User: How does this 92-residue minibinder sit on bacterial uroporphyrin-III C-methyltransferase?

Target: MARIELRRIYAPAGENEGFVVLVDRIWPRGISKERAGVDYWAKSIAPSSELRRWFGHIPDRFPEFESRYEHELDENPDVPGFLDLLGGHDRITLVYAAKDELHNNAVVLSAYLASRV

Starting design: GDEDVYIDVRGTAKDARVLFLQEMRRLMVENPELKPAGEKIKRALRKKLEKFGKKKMKKELPLRFSSPFVDKNGKKKTLYVTVILEPKKAKQ

The two are predicted to dock like this:
């Protein structure tokens, strides 16, 4: 069972992050791919653009965002291959750009993955 | 077994919430009857963290939740959740 941690991509990287996965659909502003320290960009795993725009980081929308994003993951054909990729790692760090550390896609995804990796 | 169910996590508001969500999801795979109780506590925890996540804390704050559920054998049990909120360390 892999250890899954979260870090905001603009925060300093930890020493033992394992496999670092960016889970946003849009690459973070101001960070070059050479500096990012991202091992894999899981662009196709991120919430759809429609869902992301609707959510707009509005905290009151987070419970519905959770449900809808989990549904997208359940139907996403790229998830099985993503799970296989993660299964090769004992430690995984999901990185994300959102400022709200409590109400974001990485929080939802980490819980989704916890029972599957 | 036939005992009540317990989830105990500790950390900052961010870390403790993530750990609770992960543990609850793992338990619900093996124990789907916990889902209504788990969702109730998830909502209650979210409200508490929004309140206390805006405050500067000087020491640990235990948050305790419980919800009844009925197990696979029809026996009434309780899900107990303790979240110990740790203050953020003042580091640069």
């Amino acid at each position: 069972m892999a250890r899954i941690e979260l870090r905001r991509i603009y925060a300093p990287a930890g020493e033992n992050e394992g496999f670092v996965v960016l889970v946003d659909r849009i690459w973070p502003r101001g960070i070059s791919k050479e500096r990012a320290g991202v091992d894999y960009w899981a662009k196709s795993i991120a919430p759809s653009s429609e869902l992301r725009r609707w959510f707009g980081h509005i905290p009151d929308r987070f419970p519905e965002f959770e449900s809808r994003y989990e549904h997208e993951l359940d139907e996403n054909p790229d998830v099985p291959g993503f799970l296989d990729l993660l299964g090769g790692h004992d430690r995984i760090t999901l990185v994300y750009a959102a400022k709200d550390e409590l109400h974001n896609n990485a929080v939802v995804l980490s819980a989704y993955l916890a029972s599957r990796v | 077994g036939d005992e009540d169910v317990y989830i105990d996590v500790r950390g900052t508001a961010k870390d403790a919430r993530v750990l609770f969500l992960q543990e609850m999801r793992r338990l619900m795979v093996e124990n789907p009857e916990l889902k209504p109780a788990g969702e109730k506590i998830k909502r209650a925890l979210r409200k508490k963290l929004e309140k206390f996540g805006k405050k500067k804390m000087k020491k640990e704050l235990p948050l305790r939740f419980s919800s009844p559920f009925v197990d696979k054998n029809g026996k009434k049990k309780t899900l107990y959740v303790t979240v110990i909120l740790e203050p953020k360390k003042a580091k640069q």

Reply: It uses two helices. On the first, Lys14 and Arg25 form salt bridges with target Glu101 and Glu70, Val18 rests on target Leu6, and Gln22 and Arg26 hydrogen-bond to the target backbone. On the second, Lys42 pairs with target Glu66, and Arg46 reaches target Pro59. All structures and binding effects here, however plausible, are computed rather than measured.

User: What does Arg26Glu do to the binder?

Reply: Arg26 touches target Met1 and Ala114, hydrogen-bonding to the latter's backbone. The mutation is predicted to be harmful. No reliable pose emerges, perhaps because glutamate cannot donate that bond.

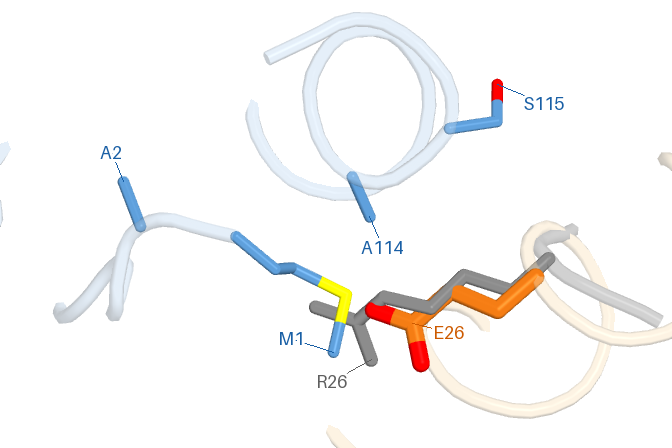
Arg26Glu is overlaid on the earlier pose near target Met1 and Ala114, with the old side chain gray, the new one orange and target residues blue. Here and below, any dashes link polar atoms that lie close in one sampled model; only those that persist from model to model count as bonds in the text.

User: What about Ala13Ile/Lys14Tyr?

Reply: In the first helix, Ala13 grazes target Leu102, and Lys14 pairs with target Glu101. This design is a poorer predicted binder. Its placement is uncertain, and either added bulk or lost charge could be responsible.

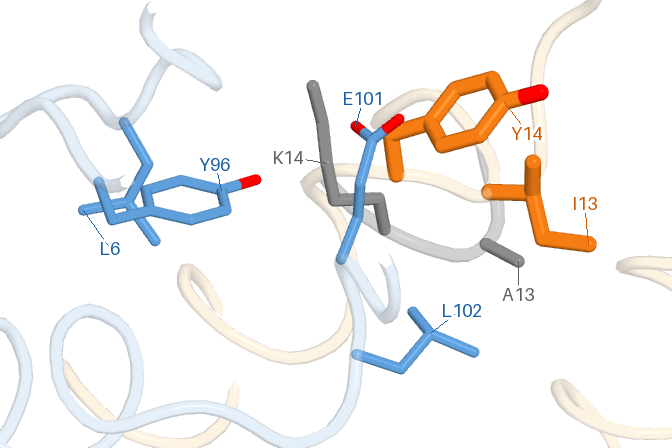
Ala13Ile/Lys14Tyr is shown with target Leu6, Glu101 and Leu102.

User: And Leu49Ala?

Reply: Leu49, in the second helix, has no lasting target contact. The mutation is computed to be strongly favorable, and this design becomes the baseline. Ala49 settles against target Leu102, and binder Glu50 against target His103, suggesting that a smaller side chain lets the helix approach this loop.

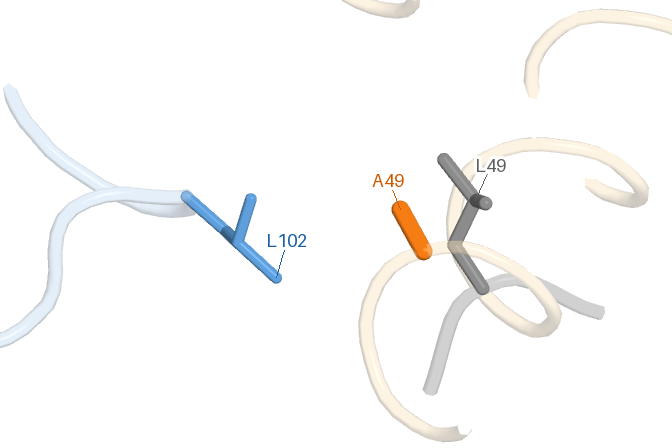
Leu49Ala is shown beside target Leu102.

User: How does Leu21Met/Arg26Trp compare with that baseline?

Reply: Leu21, in the first helix, brushes target Val107 and Ala111, while Arg26 holds target Ala114. The design is a much poorer predicted binder. It has no dependable pose; losing arginine may matter, but neither mutation is isolated.

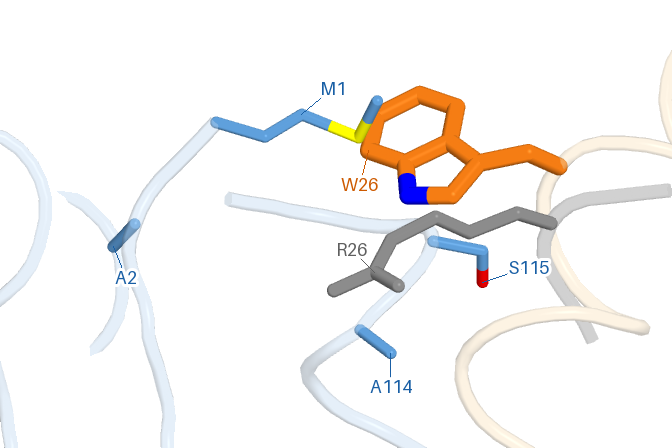
Arg26Trp is overlaid on the earlier pose near target Met1 and Ala114.

User: What happens with Lys14Ile/Arg26Tyr?

Reply: These replace the partners of target Glu101 and Ala114. Together they are predicted to be very harmful. The binder cannot be placed confidently, possibly because two polar anchors go at once.

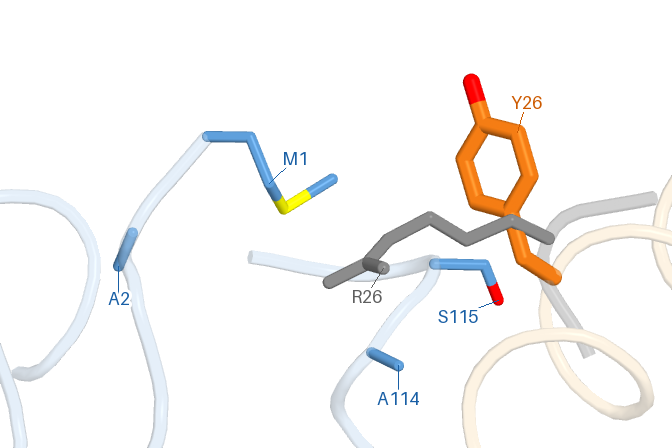
Arg26Tyr is shown with target Met1 and Ala114.

User: And Lys42Tyr?

Reply: Lys42 forms the salt bridge to target Glu66. Tyrosine is computed to be strongly unfavorable. No clear pose results, plausibly because a neutral ring cannot replace that charge pair.

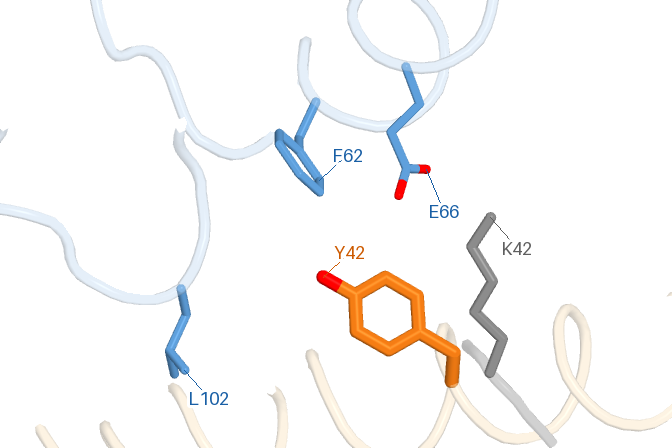
Lys42Tyr is shown with target Phe62 and Glu66.

User: What about Lys42Arg/Ala49Leu?

Reply: Lys42 pairs with target Glu66, and Ala49 lies against target Leu102. This is a far poorer predicted binder, with no trustworthy pose. Arginine keeps the charge, so the returning leucine is the likelier cause given the earlier comparison at 49, though arginine may contribute.

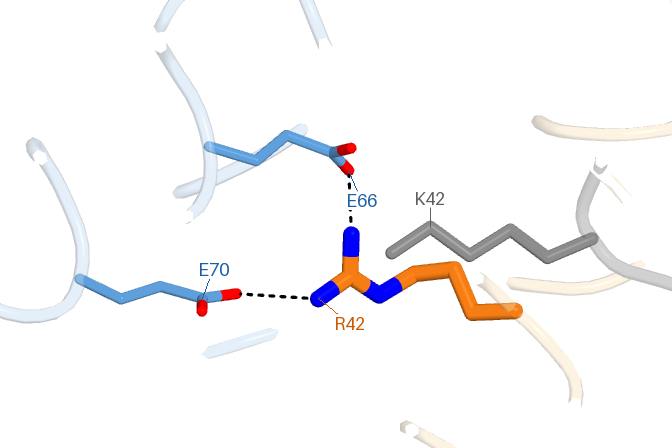
Lys42Arg is shown with target Glu66 and Glu70.

User: What does Arg17Tyr do?

Reply: In the baseline, Arg17 on the first helix hydrogen-bonds to the backbone of target Leu102. The mutation is predicted to be very helpful and is carried forward. Tyr17 packs against that leucine, whose nonpolar side chain probably suits a ring. Binder Lys14 trades its salt bridge for a hydrogen bond to the backbone of target Leu6, and binder Arg46 loses its bond to target Pro59.

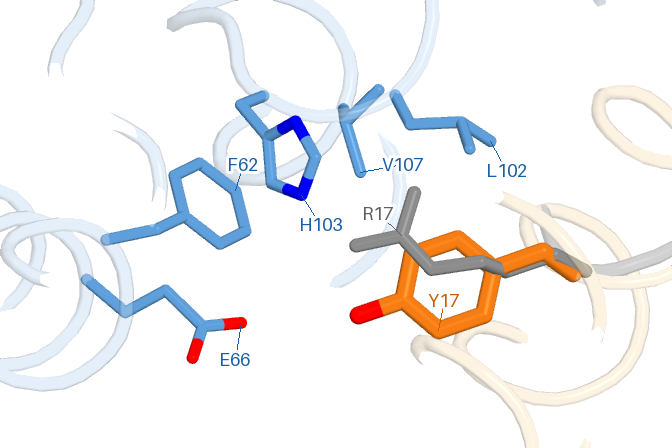
Arg17Tyr is shown with target Phe62, Leu102 and Val107.

User: And Arg26Tyr/Arg46Ser?

Reply: Arg26 bonds to target Ala114, and Arg46 now leans on target Phe62. The pair is computed to be strongly unfavorable. Tyr26 touches target Met1 instead, Ser46 only skims target Leu102 and His103, and binder Glu50 loses a hydrogen bond to that histidine. The lost bonds may explain it, but the mutations cannot be separated.

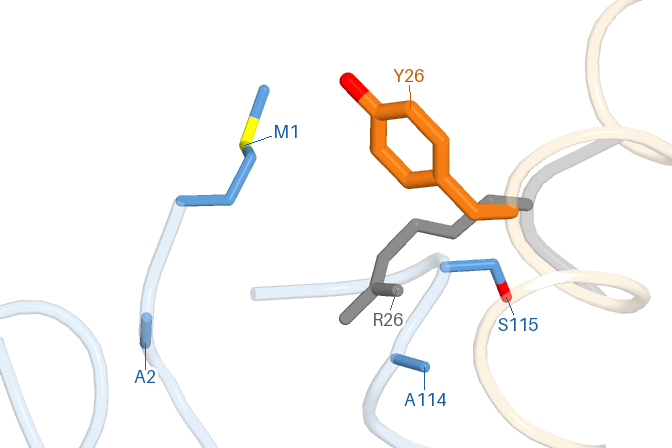
Arg26Tyr is shown with target Met1, Ala114 and Ser115.

User: How about Gly53Met?

Reply: Gly53, in the second helix, makes no consistent target contact. Methionine is predicted to be harmless but no real help, so the baseline stays. It reaches target Glu101 and Leu102, contacts that bring no evident gain.

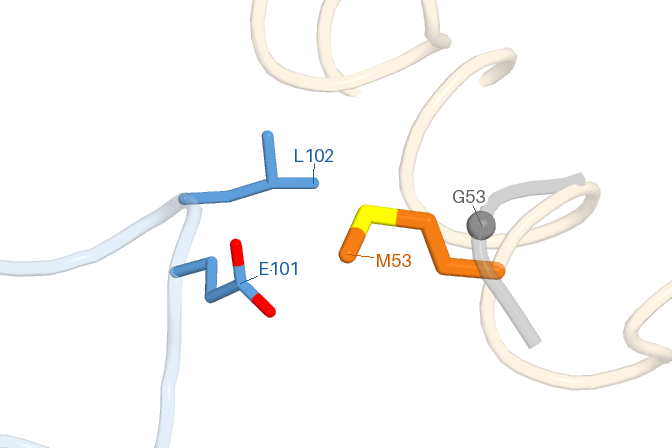
Gly53Met is shown with target Glu101 and Leu102.

User: And Glu50Gly?

Reply: Glu50 lies against target Leu102 and His103 and hydrogen-bonds to the histidine. The design is a poorer predicted binder. Glycine keeps only a faint touch on the leucine, and may also loosen the second helix.

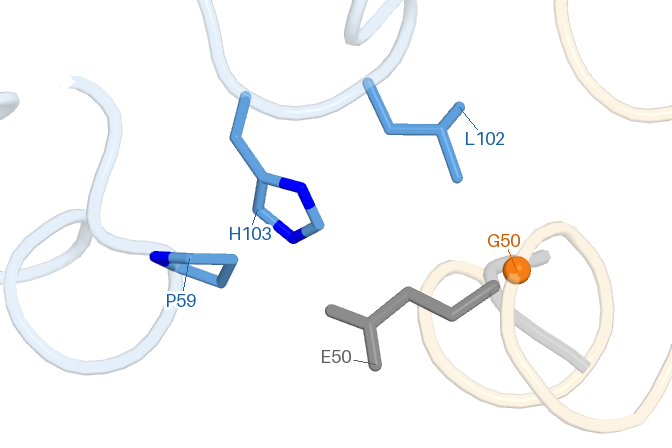
Glu50Gly is shown with target Pro59, Leu102 and His103.

User: What does Gln92Phe do?

Reply: Gln92, at the binder's tail, hardly meets target Pro12. The mutation is computed to be neutral and is not kept. Phenylalanine rests on the proline, but a presumably mobile tail may gain little from that.

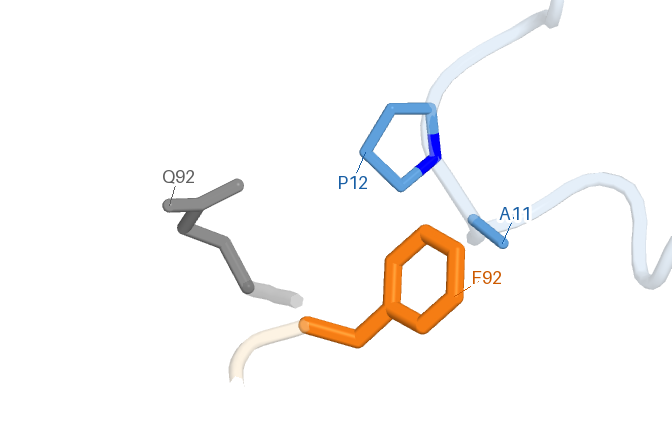
Gln92Phe is shown with target Ala11 and Pro12.

User: What about Ala13Lys/Glu50Asn?

Reply: Ala13 grazes target Leu102, while Glu50 engages both it and target His103. The combination is predicted to be harmful. Lys13 still only grazes, Asn50 scarcely reaches the histidine, and binder Ala49 loses its packing. Position 50 seems the likelier cause, given the glycine result.

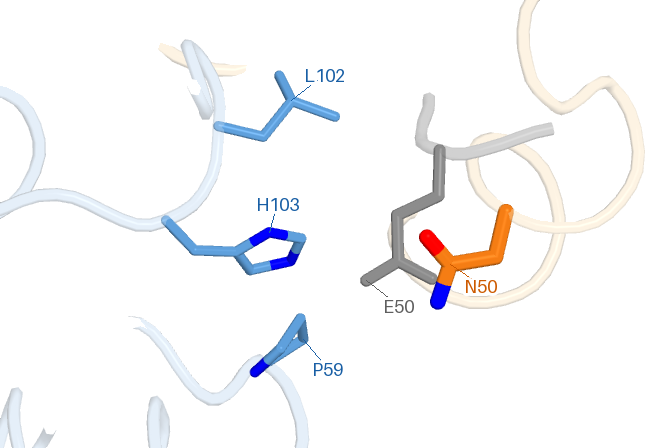
Glu50Asn is shown with target Leu102 and His103.

User: And Arg25Phe?

Reply: Arg25 pairs with target Glu70 and touches target Ala111, although the target's positive Arg116 is close. The mutation is computed to be unfavorable. Phe25 contacts target Ala111 and Tyr112, and binder Arg26 gains target Ser115, but this packing apparently cannot replace the salt bridge.

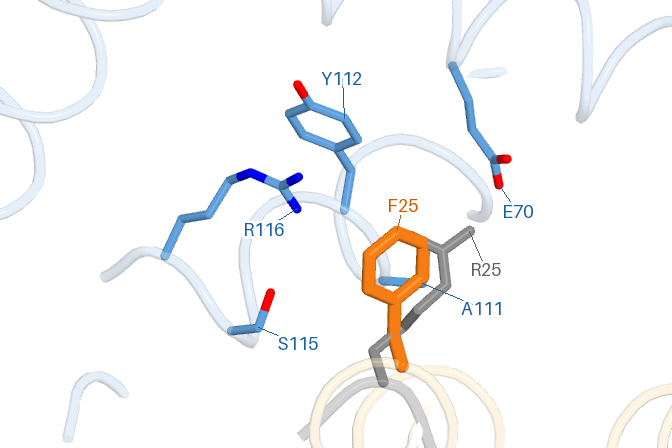
Arg25Phe is shown with target Glu70, Ala111, Tyr112 and Arg116.

User: How does Lys14Ala/Tyr17Trp fare?

Reply: Lys14 bonds to target Leu6 and touches target Glu101 and Leu102; Tyr17 also meets Leu102. This design is a better predicted binder and becomes the baseline. Ala14 still touches the glutamate, while Trp17 both packs against target Leu102 and hydrogen-bonds to its backbone. Binder Arg46 gains hydrogen bonds to target Pro59 and His103. Tryptophan's double role may help, though neither mutation appears alone.

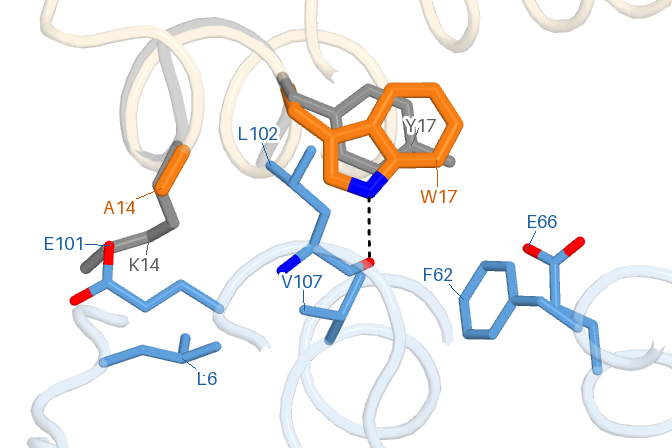
Lys14Ala/Tyr17Trp is shown with target Leu6, Glu101 and Leu102.

User: And Trp17His?

Reply: Trp17 has that packing and backbone bond with target Leu102. Histidine gives a comparable predicted binder, so tryptophan stays. His17 keeps only the packing, and binder Arg46 exchanges its hydrogen bonds for contact with target Phe62 and a salt bridge to target Glu66. The bond from position 17 may be dispensable, or this rearrangement may compensate.

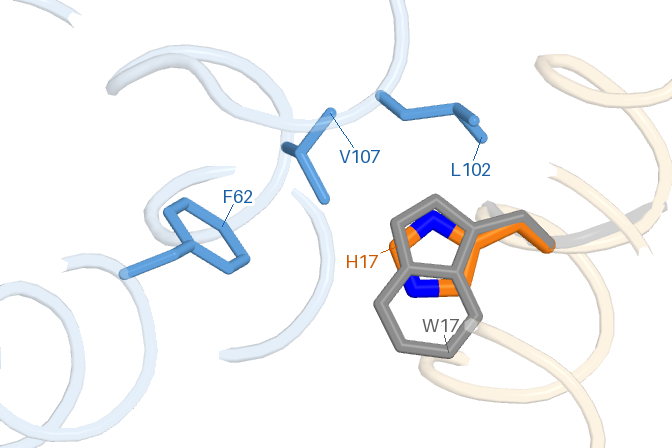
Trp17His is shown with target Phe62, Leu102 and Val107.

User: Which design is best overall?

Reply: Lys14Ala/Arg17Trp/Leu49Ala is a far better predicted binder than the start, with a confidently modelled interface.

Its sequence is: GDEDVYIDVRGTAADAWVLFLQEMRRLMVENPELKPAGEKIKRALRKKAEKFGKKKMKKELPLRFSSPFVDKNGKKKTLYVTVILEPKKAKQ

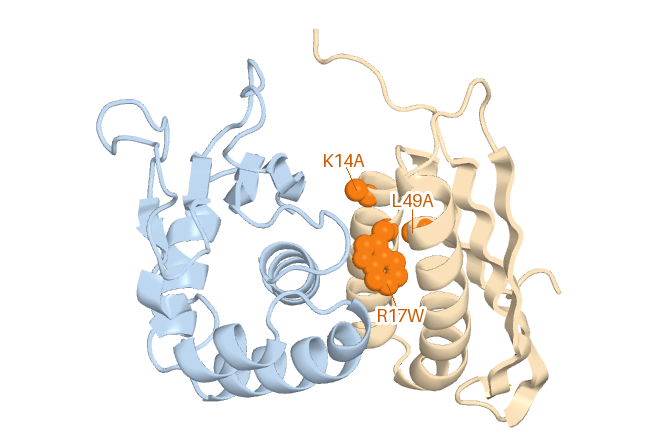
The final complex shows the target in pale blue, the binder in pale orange and side chains that differ from the start as orange spheres.

User: What does this target want from a binder?

Reply: The predictions favor a close fit around the target's Glu101 to His103 loop: a small side chain at binder position 49, an aromatic ring at 17, and glutamate at 50 to reach the histidine. Alanine serves at 14, at least alongside Trp17.

Around that patch, they favor keeping binder Arg25 and Lys42 opposite target Glu70 and Glu66, and the long hydrogen-bond donors Arg26 and, less certainly, Arg46. Binder Val18 and Gln22 contact the target's strand, but no design varies them.

They argue against leucine at 49, shortening the side chain at 50, reversing the charge at 26, or trading the salt bridges at 25 and 42 for rings. Extra nonpolar contact at 53 or 92 brings no predicted benefit.